# Nanobody recognition of a Shewanella cyclic di-GMP-binding protein

The target was a cyclic diguanosine monophosphate-binding protein from Shewanella, or possibly one domain of it. The binder was a 124-residue nanobody, numbered here sequentially rather than by an antibody scheme.

Target sequence: MKDKALVIDERRHFSRILFAASASIHQGENQWQTTILDLSLNGALVEEPVRFSHTGEPITLSFTLQGSDIELQMETELVHQRNHQLGLKCNIIDVDSISHLKRIVELNLGDASILNRELALFVEKHHSAD

Starting nanobody: QVQLVESGGGLVQAGGSLKVSCAASGRTSSILIIAWFRQAPGKEREFVSGILLGDITHYADSVKGRFTISRDNTKNTVSLQMDSLKPEDTAVYYCAAARRLRAGRLPVSNFDYWGQGTQVTVSS

Predicted structure:
């Protein structure tokens, strides 16, 4: 059997888009401005904001495409904080945000059809352990 | 507002087939997933099958290979074809809809809209 440990890594299951975008994160009543460093259906890597303080509560990531009022939102959890960066794992996403992500994937990769398989993986990852 | 109405339940012999349907009306463009849950007497409601945008389908392990979910967008209906039915499949089958996905599983709490349910009874 080939070494599949490297294949099972979560980053290999979800396509990443490398782009800088201004974003905000909310945790409870607190809000910070940040920059997205990469984005996928599974979450995002963002710069750690000035005065960021994690409470353990969910973090909502929001950003708007430049020149529009179209907004992408993810409810996330912090999974790592190092090198002045926050790794945010997406736990909840709505239909509007998926439509925007699909558009972003098409513009950056030329084809959004891989997102269909990733949506299946997103839903099935813990469900299939049942 | 979204309204869901199930139909097609009934009594069937073990090994037989039955099709249940869910008609959706209202603001259905806000729906990301339509799913079937079932609840047997004395048990918790459990996920059976779901269909997302792009006709991506999911099945609980207990029904894979026997049940098929499909969508007819011209009629705003989602159907569950149930083949090789077993007495263990006896339950009230509920249609549910959600505007969001939760990573890693589809709990009952993920779903915003529910139908009234339709009874499926599989006799031995």
């Amino acid at each position: 059997m080939k070494d599949k440990a490297l294949v099972i890594d979560e980053r290999r299951h979800f396509s990443r888009i490398l782009f800088a975008a201004s974003a905000s994160i909310h945790q409870g009543e607190n809000q910070w401005q940040t920059t997205i460093l990469d984005l996928s259906l599974n979450g995002a890597l963002v710069e750690e904001p000035v005065r960021f303080s994690h409470t353990g509560e969910p973090i909502t990531l929001s950003f708007t495409l430049q020149g529009s009022d179209i907004e992408l939102q993810m409810e996330t959890e912090l999974v790592h904080q190092r090198n002045h960066q926050l790794g945010l794992k997406c736990n909840i996403i709505d239909v509007d945000s998926i439509s925007h992500l699909k558009r972003i994937v098409e513009l950056n990769l030329g084809d959004a059809s891989i997102l269909n398989r990733e949506l299946a993986l997103f839903v099935e990852k813990h469900h299939s352990a049942d | 507002q979204v309204q869901l109405v199930e139909s097609g339940g009934g009594l069937v012999q073990a090994g037989g087939s039955l099709k249940v349907s869910c008609a959706a009306s209202g603001r259905t463009s806000s729906i990301l997933i339509i799913a079937w849950f079932r609840q047997a007497p004395g048990k918790e409601r459990e996920f059976v099958s779901g269909i997302l945008l792009g006709d991506i389908t999911h099945y609980a392990d207990s029904v894979k290979g026997r049940f098929t979910i499909s969508r007819d967008n011209t009629k705003n209906t989602v159907s569950l074809q149930m083949d090789s039915l077993k007495p263990e499949d006896t339950a009230v089958y509920y249609c549910a809809a959600a505007r969001r996905l939760r990573a890693g599983r589809l709990p009952v709490s993920n779903f915003d809209y529910w139908g009234q349910g339709t009874q499926v009874t599989v006799s031995s």

The site combined a strand and loop of the target, N91 to D94, with a largely hydrophobic helical surface that included V95, I98, A120, F122 and V123. The nanobody's third binding loop, CDR3, lay across it, making backbone hydrogen bonds through R99, L101, A103, G104 and R105. L32 of CDR1 and I56 and H58 of CDR2 added side-chain packing.

All structures and outcomes described here are predictions from modelling, untested by experiment. Each candidate was made from, and compared with, the best design up to that point, called the parent.

## 1. L53->I + P107->V

The L53->I + P107->V candidate was a predicted improvement on the starting design. In CDR2, L53 had grazed target V95, whereas isoleucine grazed target K102. Binder position 107 made no lasting contact in either form, but binder L32 gained packing against target D94. These small shifts did not single out either substitution, and both passed into the new parent.

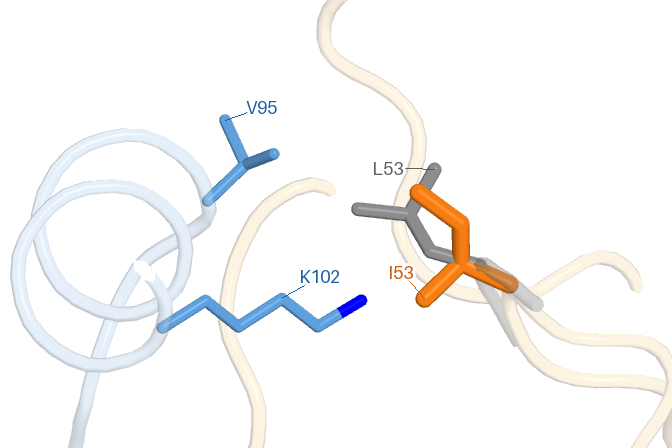
L53->I is shown with the old side chain in gray, the new one in orange, and target V95 and K102 in blue. Here and below, any dashes link polar atoms that lie close in one sampled model; only those that persist from model to model count as bonds in the text.

## 2. I53->F + H58->A

I53->F + H58->A gave what was probably a far worse binder. In the parent, I53 had brushed target K102, and H58 had rested against target A120, V123 and E124. The candidate could not be placed reliably on the target. Loss of the histidine ring, added bulk at position 53, or both may have been responsible, and the parent was kept.

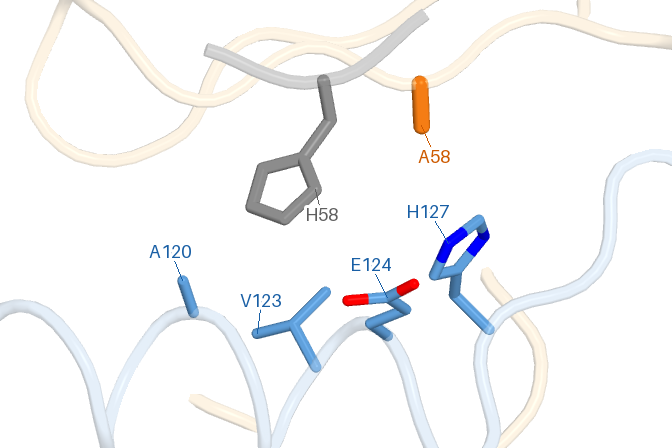
H58->A is shown with target A120, V123, E124 and H127.

## 3. R102->D

Predicted affinity fell steeply for R102->D, which was discarded. This CDR3 arginine had lain against target I92, and with aspartate no dependable complex emerged. Arginine offers a hydrophobic neighbour several methylene groups while holding its charge at a distance. The short aspartate plausibly lost that packing, although the charge reversal may also have mattered.

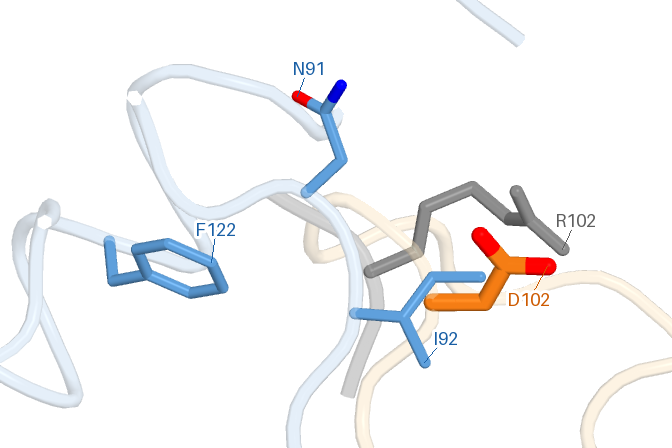
R102->D is shown with target N91, I92 and F122.

## 4. L32->S

Carrying L32->S, the nanobody was predicted to bind better than its parent. The CDR1 leucine had packed against target D94, V95 and I98, while serine only skimmed V95. Elsewhere, binder L52 gained packing on target V123, binder I53 met target I98, and binder R100 formed a salt bridge with target E75. Binder R105 lost its backbone hydrogen bond to target V123.

The smaller residue seemingly let neighbouring loops settle differently, trading local contacts for a better overall fit. This candidate became the parent.

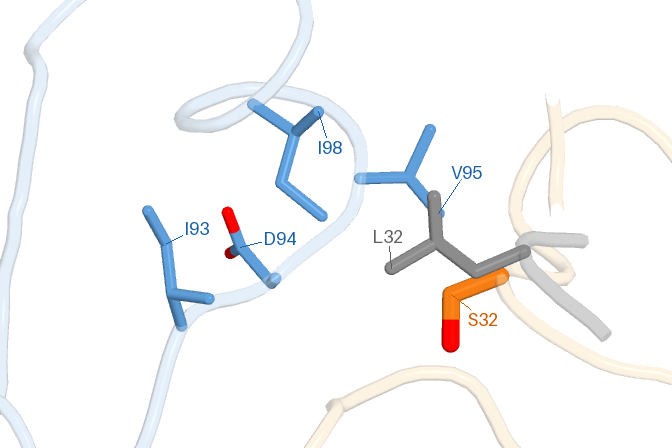
L32->S is shown with target I93, D94, V95 and I98.

## 5. L101->I

Relative to the parent, L101->I weakened the modelled interaction. The backbone hydrogen bond from this CDR3 position to target I93 survived, as did packing on F122, but the side chain exchanged target I98 and V123 for L119. Isoleucine branches closer to the backbone than leucine, so the result suggested a patch sensitive to shape as well as hydrophobicity. Leucine stayed.

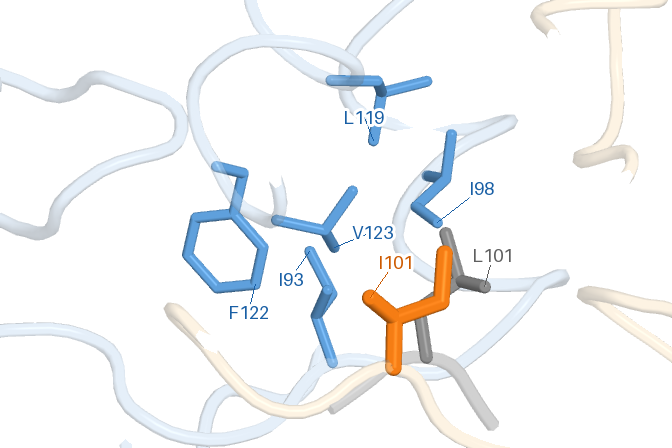
L101->I is shown among target I93, I98, L119, F122 and V123.

## 6. S30->F + R105->E

S30->F + R105->E amounted to little predicted change from the parent. In CDR1, phenylalanine kept serine's marginal contact with target V95 and added another with D96. Binder R105 had leaned on target K125, whereas glutamate just reached V123, and the salt bridge from binder R100 to target E75 disappeared. Either these contacts mattered little or gains offset losses. The pair was not adopted.

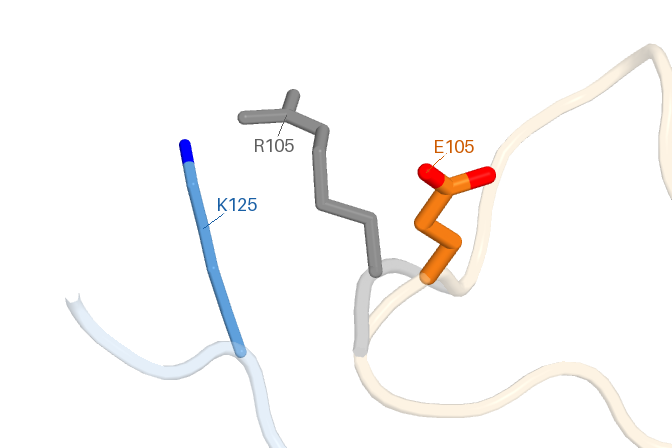
R105->E is shown beside target K125.

## 7. L52->W + R102->N

L52->W + R102->N probably made a much poorer binder and was dropped. Binder L52 had covered target L119 and V123, and binder R102 had packed against I92, but the candidate had no well-defined placement. Tryptophan may have crowded the helical surface, and asparagine, like aspartate before it, may have been too short to replace arginine. The two effects could not be separated.

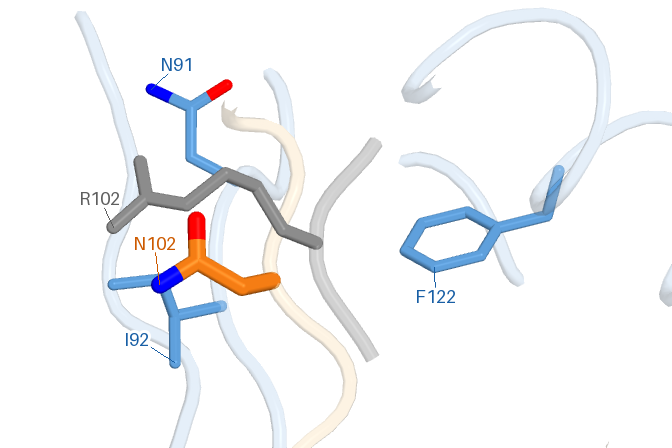
R102->N is shown with target N91, I92 and F122.

## 8. I31->V + G54->S

Computed affinity dropped sharply with I31->V + G54->S, and the parent stood. Binder position 31 touched target V95 only lightly in either form. In CDR2, serine packed against target N116, which glycine had scarcely reached, while neighbouring I53 lost its packing on target I98. Replacing glycine may have restricted the loop's conformation, but the contacts alone did not explain so large a loss.

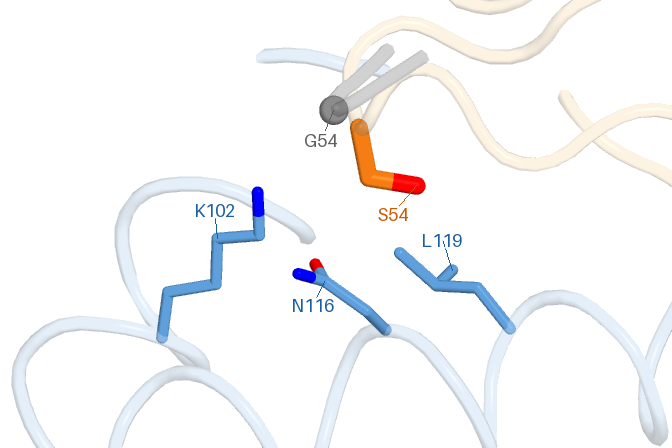
G54->S is shown with target K102, N116 and L119.

## 9. G104->F

With G104->F, the nanobody was expected to bind far worse than the parent. The glycine had joined CDR3 to target F122 through a backbone hydrogen bond, and no credible binding arrangement was found without it. Glycine needs little room and permits backbone angles unfavourable to other residues, so an aromatic side chain could have obstructed the approach or distorted the loop. Glycine was retained.

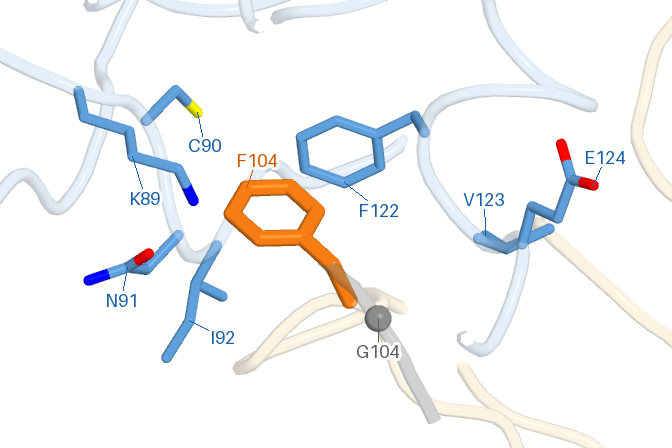
G104->F is laid onto the parent's pose, with target residues including N91, I92, F122 and V123.

## 10. I56->V + L101->K

Compared with the parent, I56->V + L101->K made the predicted interaction much weaker. Binder I56 had contacted target N116 and A120, while L101 had hydrogen-bonded to target I93 and nestled among I98, F122 and V123. The new contacts were too uncertain to describe. Placing a charge in that hydrophobic patch was a likely cost, though shortening residue 56 may have contributed. Neither substitution was kept.

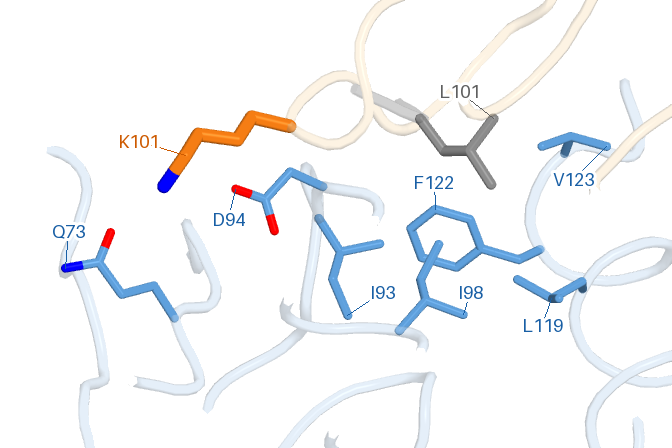
L101->K is superimposed on the parent's pose, with target residues including I93, I98, F122 and V123.

## 11. S30->V

The S30->V candidate was predicted to be about level with the parent, which stayed in place. Valine, like serine, made only glancing contact with target V95. This CDR1 position apparently lay too near the edge of the interface to bury much added hydrophobic surface.

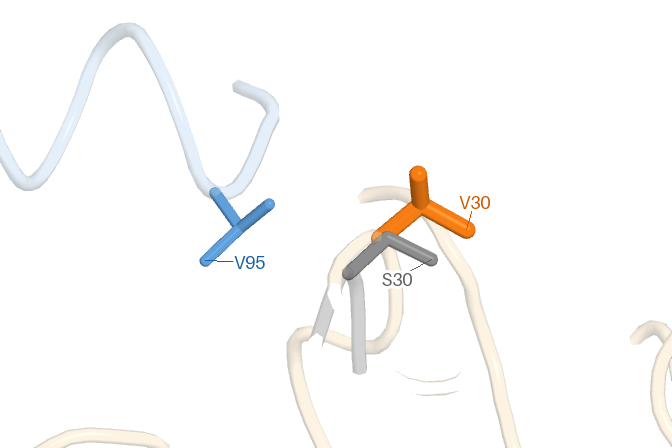
S30->V is shown beside target V95.

## 12. L101->F

L101->F yielded what was likely a far weaker binder and was rejected. Leucine had bonded through its backbone to target I93 and fitted against I98, F122 and V123, whereas the phenylalanine candidate could not be positioned with confidence. The ring preserved hydrophobicity but was presumably too large or rigid, consistent with the shape preference suggested by isoleucine.

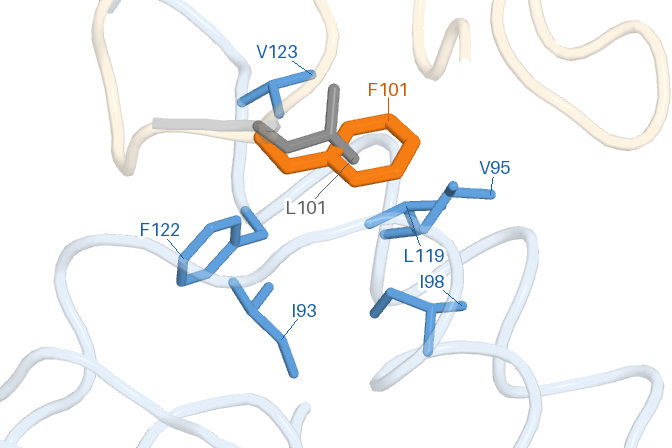
L101->F is shown among target I93, V95, I98, L119, F122 and V123.

## 13. S30->R

Predicted affinity stayed about the same for S30->R. Where serine had grazed target V95, arginine formed a salt bridge with target D96. An exposed ion pair often gains little over the interactions both partners already have with water, which may explain the lack of benefit. The parent was unchanged.

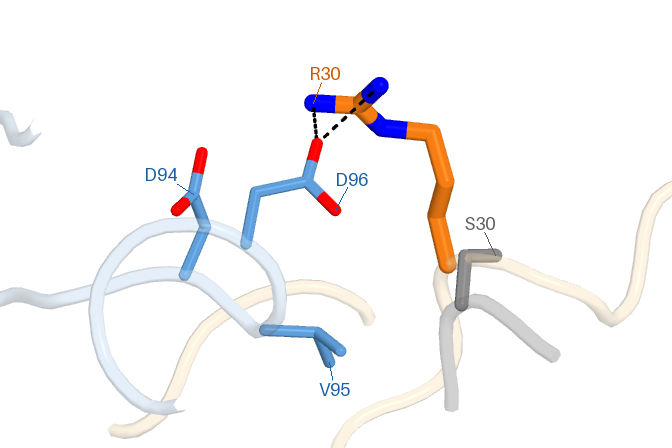
S30->R is shown with target D94, V95 and D96.

## 14. R99->L

Bearing R99->L, the nanobody bound better than the parent in the model. Although this CDR3 arginine had formed a salt bridge with target D94 in the starting design, by this stage it only brushed D94 and V95, and leucine did the same. The contacts therefore did not explain the gain, though removing a poorly paired charge may have helped. The substitution was carried forward.

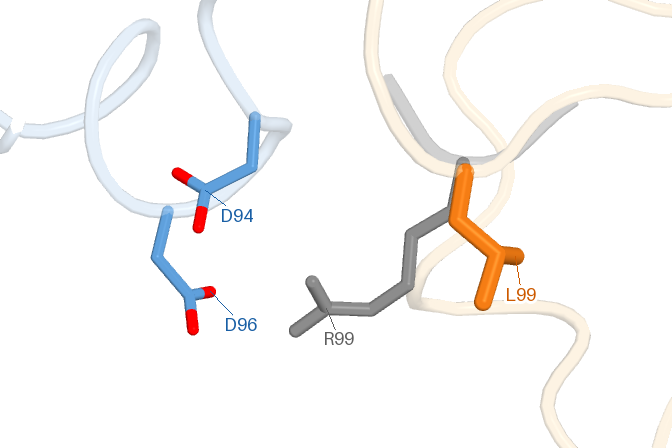
R99->L is shown with target D94 and D96.

## 15. Y59->K + L106->I

Relative to the parent, Y59->K + L106->I strengthened the computed interaction. In CDR2, tyrosine had made no persistent contact, and lysine came just within reach of target K125, hardly an obvious advantage between like charges. In CDR3, isoleucine packed against target V123 as leucine had. A closer fit there was possible, but the source of the gain remained unresolved. Both substitutions entered the parent.

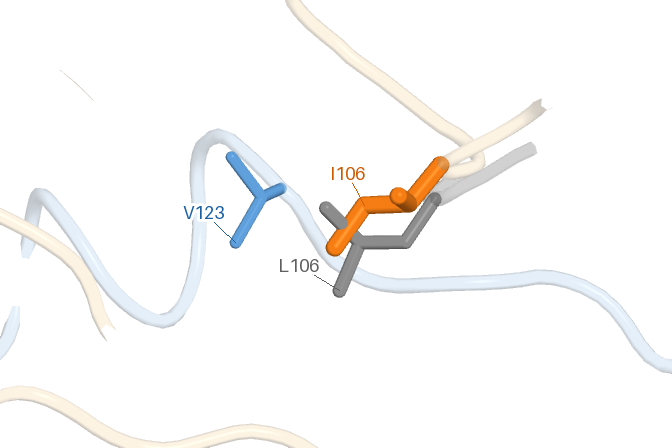
L106->I is shown beside target V123.

## 16. L101->I + R105->K

L101->I + R105->K was a predicted regression from the parent and was set aside. Binder I101 kept the backbone bond to target I93 and the packing on I98 and F122, but lost V123. At binder position 105, faint contacts with target E124, K125 and H126 narrowed to E124 alone. In both candidates containing I101, that residue had lost its packing on V123, suggesting a shared cause, although a cost from lysine could not be excluded.

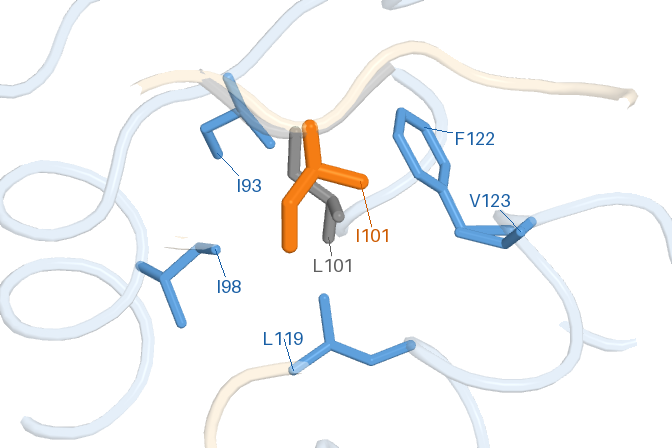
L101->I is shown with target I93, I98, L119, F122 and V123.

## 17. S30->R + G104->I

S30->R + G104->I probably produced a far worse binder and was not retained. The parent's S30 had skimmed target V95, and its G104 had hydrogen-bonded to target F122, but no reliable complex was obtained for the candidate. Since S30->R alone had been roughly neutral in an earlier parent, G104->I was the likelier cause, in keeping with the result for phenylalanine there.

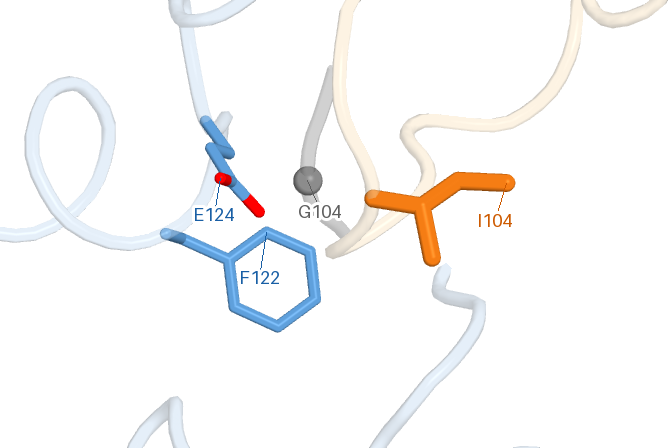
G104->I is shown with target F122 and E124.

## The resulting design and the target's preferences

Candidate 15 was the best overall, with a confidently modelled interface and far better predicted binding than the starting nanobody. It carried L32->S + L53->I + Y59->K + R99->L + L106->I + P107->V.

Final nanobody: QVQLVESGGGLVQAGGSLKVSCAASGRTSSISIIAWFRQAPGKEREFVSGILIGDITHKADSVKGRFTISRDNTKNTVSLQMDSLKPEDTAVYYCAAALRLRAGRIVVSNFDYWGQGTQVTVSS

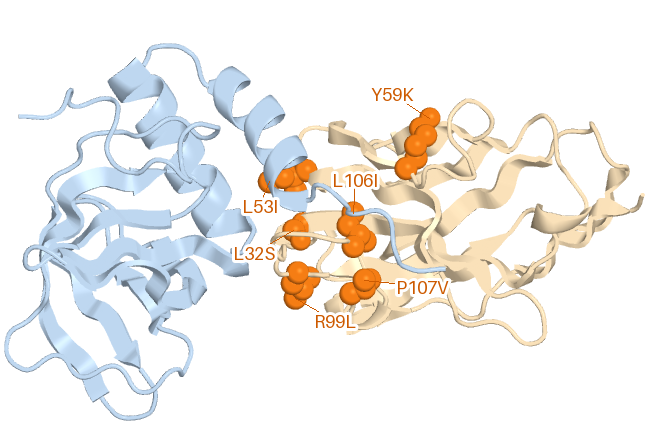
The final complex is shown with the target in pale blue, the binder in pale orange, and side chains that differ from the start as orange spheres.

The predictions favoured a CDR3 anchored by backbone hydrogen bonds from L101, A103 and G104 to target I93, N91 and F122, respectively. Among the residues tried, leucine best suited binder position 101, against target I98, F122 and V123, and glycine best suited position 104. The long side chains of binder R100 and R102 covered target I92, with R100 also pairing with target E75.

Around this core, the favoured design used medium-sized aliphatic residues: binder L52 on target L119 and V123, I53 on target I98, I56 on target N116 and A120, and I106 on target V123. Serine was preferred to leucine at binder position 32, and leucine to arginine at 99, while position 30 accepted varied side chains without clear benefit.

The predictions argued against beta-branching or an aromatic ring at binder position 101, bulk at 104, and aspartate at 102. Lysine at 101, asparagine at 102 and larger residues at 52 to 54 were also suspect, though seen only in paired substitutions. Overall, preserving the fit of CDR3 appeared to matter more than adding contacts at the rim.